The surface this nanobody covers is mostly helical and rich in charged and polar side chains. It belongs to subunit IIA of a PTS lactose/cellobiose transporter from Bacillota.

Target sequence: MKGLENILMELVCYAGNAKSMALQAVMKAENKDMEAAKEKLQDAKGELHKAHTIQTDLMTKEIQGEPIEKSILLIHAQDHFMAANTVIELAERFLRLYENFKR

Starting binder: QLQLQESGPGLVKPSETLSLTCTVSGGSVSKRGDFLGWIRQPPGKGLEWIGDIDHTRSTHYNPSLENRVTISVDTSKNQFSLKLSSVTAADTAVYYCARTHFDVVSGEPEEVRGQGTLVTVSS

Co-folded model of the target and the binder:
Amino acid sequence: MKGLENILMELVCYAGNAKSMALQAVMKAENKDMEAAKEKLQDAKGELHKAHTIQTDLMTKEIQGEPIEKSILLIHAQDHFMAANTVIELAERFLRLYENFKR
Amino acid sequence: QLQLQESGPGLVKPSETLSLTCTVSGGSVSKRGDFLGWIRQPPGKGLEWIGDIDHTRSTHYNPSLENRVTISVDTSKNQFSLKLSSVTAADTAVYYCARTHFDVVSGEPEEVRGQGTLVTVSS
């Protein structure tokens, strides 16, 4: 079984990739490349999905009584996941604004 | 309308490989934004995500299972499959296939799930 530290590092990496892709999507929209922006945002959501499946698995195990070691790394990973989710939601709104106001 | 149907043996012997196929109708698989996956529910427990595969054939597996899991896609048959090796009684569960689609600008992903199939691991 993969160690908890490695699992949490994967979560952090997927969340970081998701956040980066979402910001890239906004940059592509700024440069008037809406097709590329939409594809990049879709890719960002897919990366967040990978982080979300890890988070859900950890929560399910804890609810079922498996001990999950509380650590600063665990807190850090949750912060990265929530930050990535927030950035994706805002990036989606930015793309909608650019779609509505482009000329 | 997209529909998913699991198929495969309902009984598997310990140490053998559990093999399931999901047949997709009413739409195609392997579009950008599609994740084709498997989940299971052991008796008396919650749902457990097994893994999925995206349109690039990149796989992402539950870390607890990843040494034993293979997910693959056959786009010509509009099917995807699960192989779980070295099974034990702990792998007895209802197995569901699912497609999650992340739309370009929609907020919520769309999930379509099969009816589920019971697989029992027993001598």

The binder's CDR1 and CDR3 loops meet the helix carrying target Q42, K45 and H49, while CDR2 and the framework continue along it toward target K61. Numbering is sequential along each chain, with no antibody scheme.

All structures and outcomes here are computed, and none is confirmed by experiment. Each variant makes changes to the template, meaning the best binder so far.

## Variant 1: positions 52 and 101

What follows from D52Q+H101R, in CDR2 and CDR3?

Result: The variant ranks worse than the starting template. Binder D52 originally hydrogen-bonds to target H49, while binder H101 only grazes target Q42. The variant cannot be placed reliably, so the cost could come from disturbing that bond, adding arginine, or both.

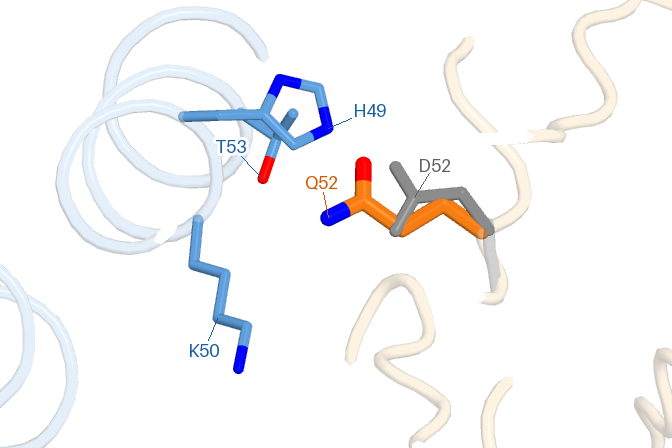
D52Q overlaid on the template's pose, with the old side chain gray, the new one orange, and target H49, K50 and T53 blue. Here and below, any dashes link polar atoms that lie close in one sampled model; the discussion ignores those that don't recur across predictions.

## Variant 2: position 102

What does F102Y do by adding a hydroxyl in CDR3?

Result: The modelled interface improves greatly, and this becomes the template. Tyrosine keeps phenylalanine's packing against target K45 and H49 and its backbone hydrogen bond to target Q42. It adds a hydrogen bond to H49, the likely source of the gain, and binder D52 now also packs against that histidine.

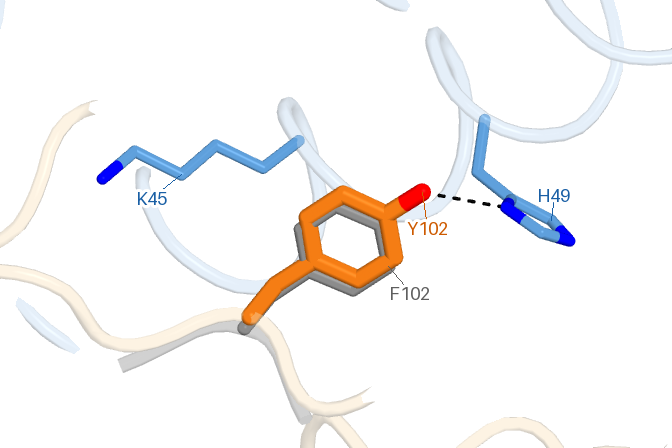
F102Y beside target K45 and H49.

## Variant 3: position 106

Does removing a CDR3 hydroxyl with S106A matter?

Result: The ranking hardly moves, and the template keeps serine. Both residues bond to target K45 through their backbone, which probably makes the hydroxyl dispensable.

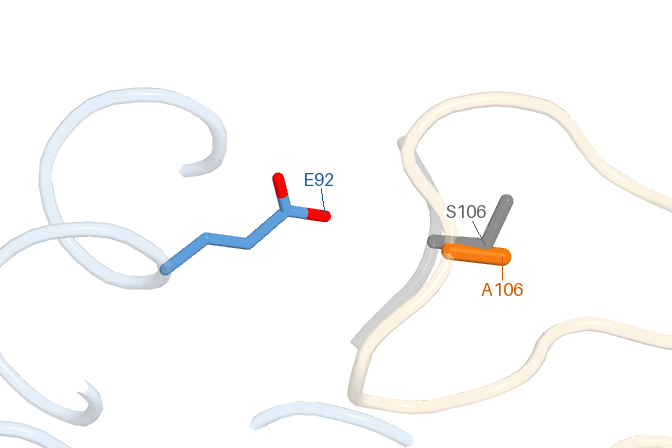
S106A near target E92.

## Variant 4: positions 52 and 104

How does D52H+V104R fare?

Result: It is a far poorer predicted binder. In the template, D52 bonds to target H49, and V104 in CDR3 rests against target K38 and Q42. Histidine might crowd H49, or target lysines might repel arginine, but no dependable pose emerges to support either idea.

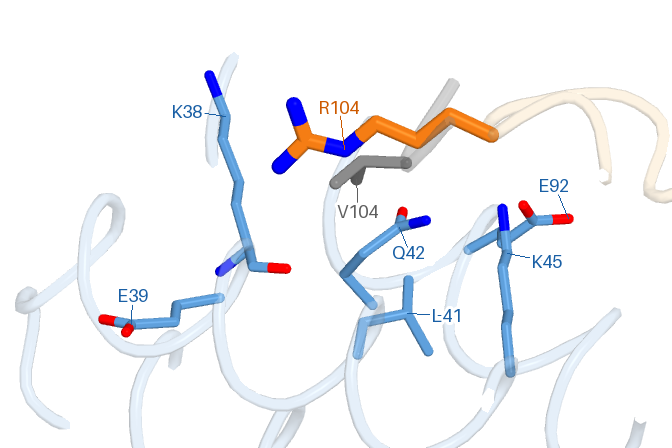
V104R among target K38, L41, Q42 and K45.

## Variant 5: positions 32 and 102

What is the effect of R32D+Y102T, in CDR1 and CDR3?

Result: The predicted effect is strongly negative, and the binder's placement becomes uncertain. Template R32 forms a salt bridge with target D43 and lies against target E39 and Q42, so aspartate would face like charges. Threonine meanwhile removes the ring lying on target K45 and H49. Either change could be responsible.

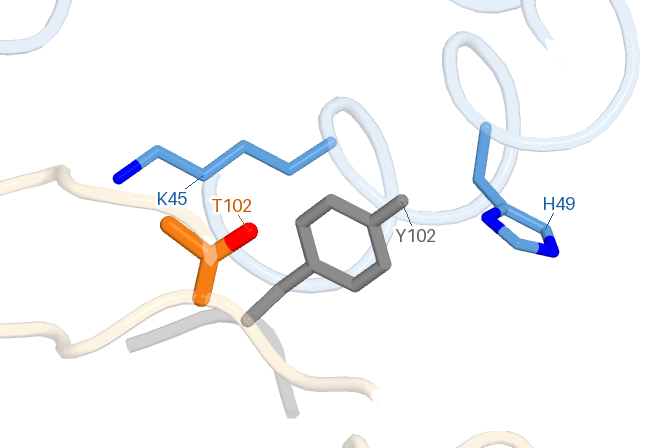
Y102T superimposed on the template's pose, with target K45 and H49.

## Variant 6: position 60

How does the smaller side chain of H60N behave in CDR2?

Result: The modelled interaction gets weaker. Histidine packs against target Y14 and K50 and bonds to the K50 backbone. Asparagine still touches K50 and bonds to target T53, but loses Y14 and the backbone bond, suggesting that the ring's reach matters.

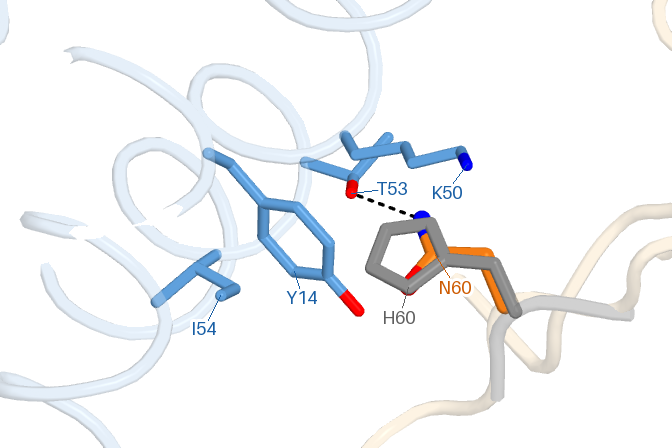
H60N with target Y14, K50, T53 and I54.

## Variant 7: positions 102 and 107

Where does the CDR3 pair Y102H+G107T rank?

Result: It ranks about level with the template, which stays. Histidine reproduces tyrosine's contacts, including the hydrogen bond to target H49. Threonine reaches target E89 and bonds to target E92, which glycine only brushes. Both changes may be neutral, or a gain may offset a loss.

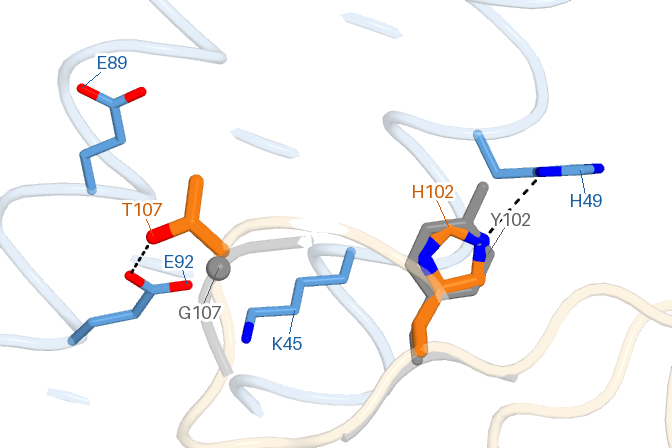
Y102H+G107T with target K45, H49, E89 and E92.

## Variant 8: position 102

What does Y102T do alone?

Result: The modelled interface deteriorates sharply, leaving no trustworthy pose. This change is therefore damaging even without R32D. Short, branched threonine probably cannot span target K45 and H49 as a ring does.

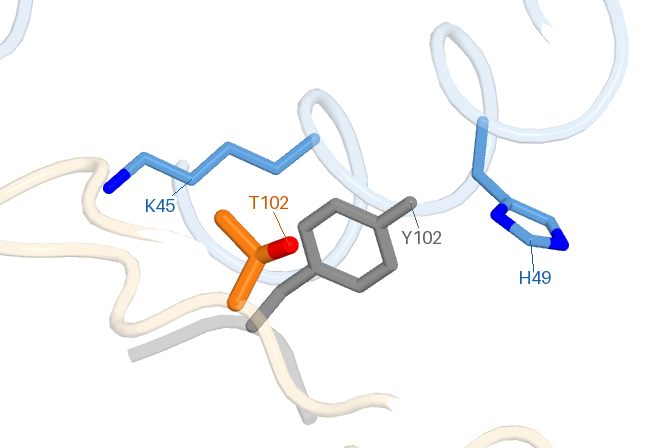
Y102T laid onto the template's pose beside target K45 and H49.

## Variant 9: position 33

What happens when G33S adds a side chain in CDR1?

Result: The variant ranks far worse. Glycine makes only glancing contact with target Q42, and the serine variant has no reliable placement, so contacts do not explain the drop. The loop may need glycine's small size or backbone freedom.

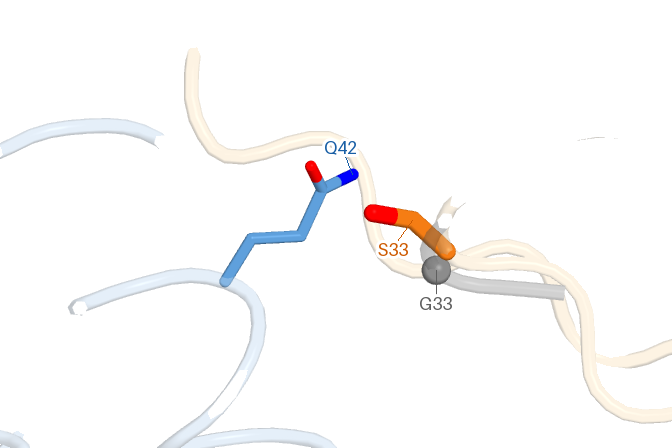
G33S overlaid on the template's pose near target Q42.

## Variant 10: position 102

How does Y102S, with a hydroxyl but no ring, compare?

Result: The modelled interaction becomes much weaker, with no settled pose. Serine holds its hydroxyl close to the backbone, presumably too far from target H49, and offers little surface to target K45.

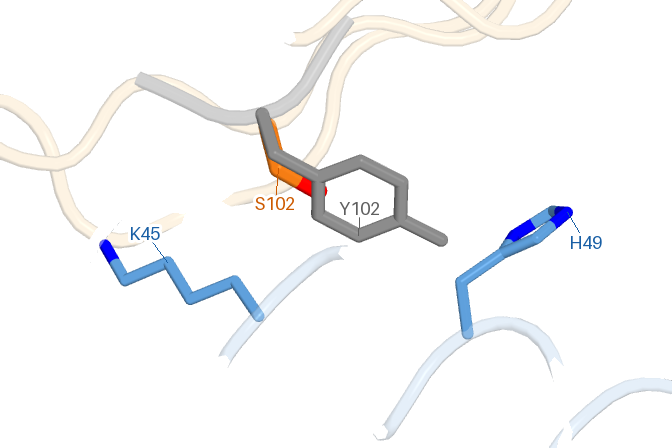
Y102S set on the template's pose, with target K45 and H49.

## Variant 11: position 107

What comes of replacing a CDR3 glycine through G107H?

Result: This is a better predicted binder and becomes the template. Where glycine scarcely reaches target E92, histidine packs against target E89 and E92 and hydrogen-bonds to target N85 and E92. Engaging this polar, acidic patch apparently outweighs binder V104 losing contact with target Q42.

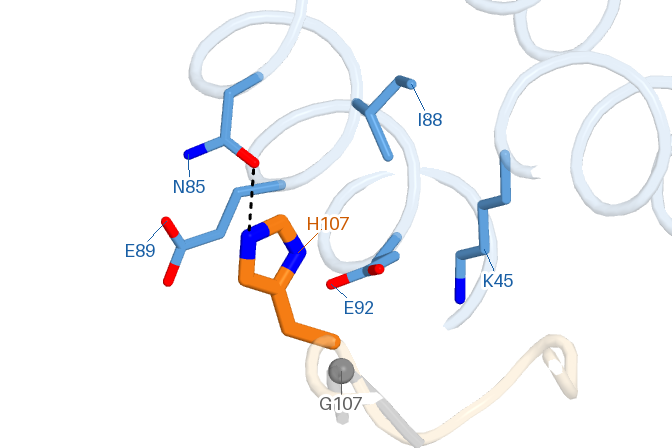
G107H among target N85, I88, E89 and E92.

## Variant 12: position 33

How does CDR1 respond to G33N?

Result: The predicted effect is severely negative. Glycine's faint contact with target Q42 gives way to a complex too uncertain to interpret. As with serine, crowding or an altered loop shape is plausible.

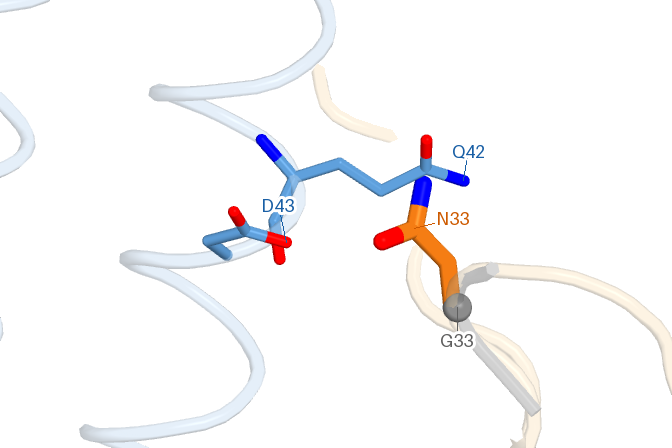
G33N superimposed on the template's pose near target Q42 and D43.

## Variant 13: positions 104 and 105

What does V104W+V105D do in CDR3?

Result: The modelled interaction gets stronger, and both changes enter the template. Tryptophan keeps valine's contacts with target K38 and K45 and extends across target L41, Q42, L95 and R96. Aspartate makes a backbone bond to R96, which valine only skims. Binder H107 loses its hydrogen bonds and its packing against target E92. Burying the broad tryptophan ring plausibly drives the gain, but neither change is tested alone.

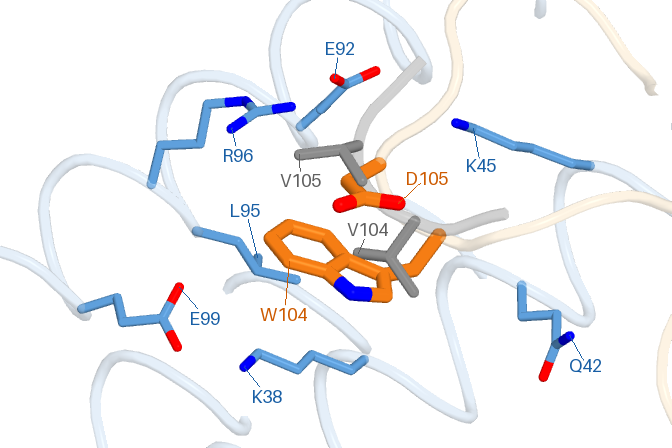
V104W+V105D with target K38, Q42, K45, L95 and R96.

## Variant 14: position 105

Does exchanging charge for a ring with D105Y make a difference?

Result: The modelled interface is essentially unchanged, so aspartate stays. Tyrosine makes the same backbone bond to target R96, suggesting that this side chain contributes little.

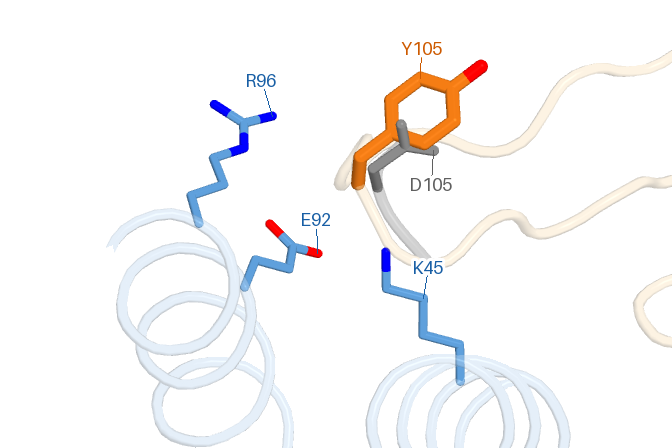
D105Y near target K45, E92 and R96.

## Variant 15: position 33

How does G33N fare on the current template?

Result: It ranks far worse. Asparagine now presses against target Q42, but neighbouring binder R32 loses both its packing and its backbone bond there. A side chain at position 33 may thus displace R32, which could also explain the serine result.

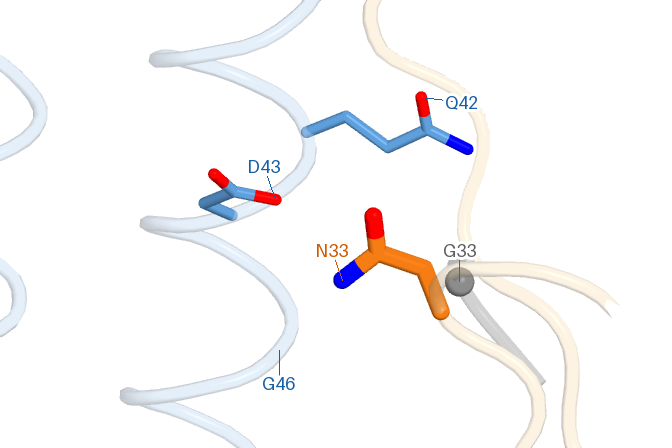
G33N with target Q42, D43 and G46.

## Variant 16: position 102

What happens with the flexible amide of Y102Q?

Result: The modelled interface deteriorates. Glutamine retains the contacts with target Q42 and K45 and adds a bond to the K45 backbone, but loses target H49. Binder D103 and D105 also lose backbone bonds to the target. Length seems to replace only part of what a ring supplies.

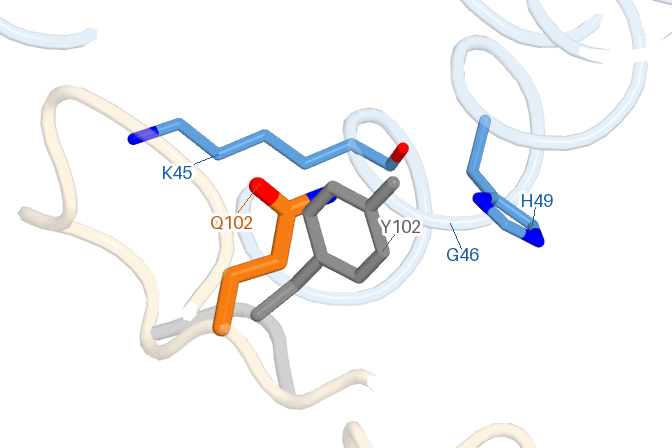
Y102Q beside target K45, G46 and H49.

## Variant 17: position 103

Does removing a CDR3 charge with D103Q shift the ranking?

Result: The predicted effect is roughly neutral, and the template stands. Either residue bonds to target K45 through its backbone, so the charge appears unnecessary.

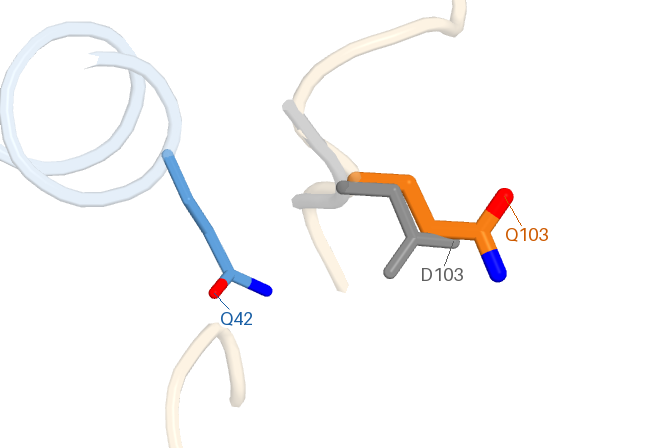
D103Q near target Q42.

## The final template

The best design is variant 13, which carries F102Y+V104W+V105D+G107H. It ranks far better than the start, and its interface is predicted with confidence.

Final binder: QLQLQESGPGLVKPSETLSLTCTVSGGSVSKRGDFLGWIRQPPGKGLEWIGDIDHTRSTHYNPSLENRVTISVDTSKNQFSLKLSSVTAADTAVYYCARTHYDWDSHEPEEVRGQGTLVTVSS

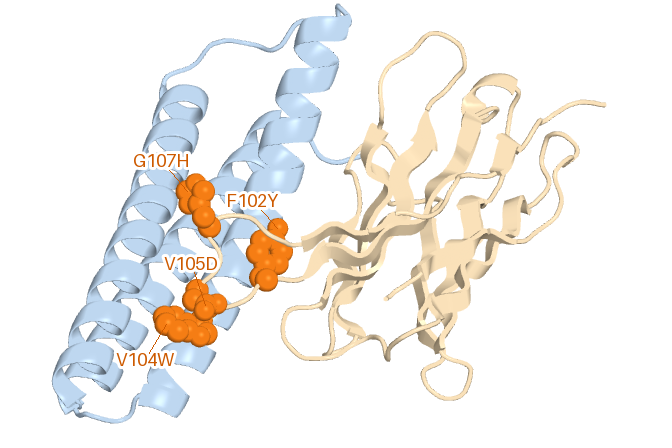
The whole final complex, with the target pale blue, the binder pale orange, and side chains that differ from the start as orange spheres.

The predictions favor a ring at binder position 102 that lies on target K45 and H49 and hydrogen-bonds to the latter. Tyrosine is best supported, and histidine may serve. They also favor tryptophan at 104, spanning target K38 to R96, although it is tested only alongside V105D. Histidine at 107 helps when introduced, but its hydrogen bonds do not persist. Positions 103, 105 and 106 work through the backbone and tolerate the single changes tried.

Outside CDR3, the models favor keeping binder R32 beside acidic target E39 and D43, binder H60 against target Y14 and K50, and binder D52 bonded to target H49. The evidence for R32 and D52 comes from contacts and paired changes only. The clearest things to avoid, for predicted binding, are a side chain in place of binder G33 and a short, ringless residue at 102.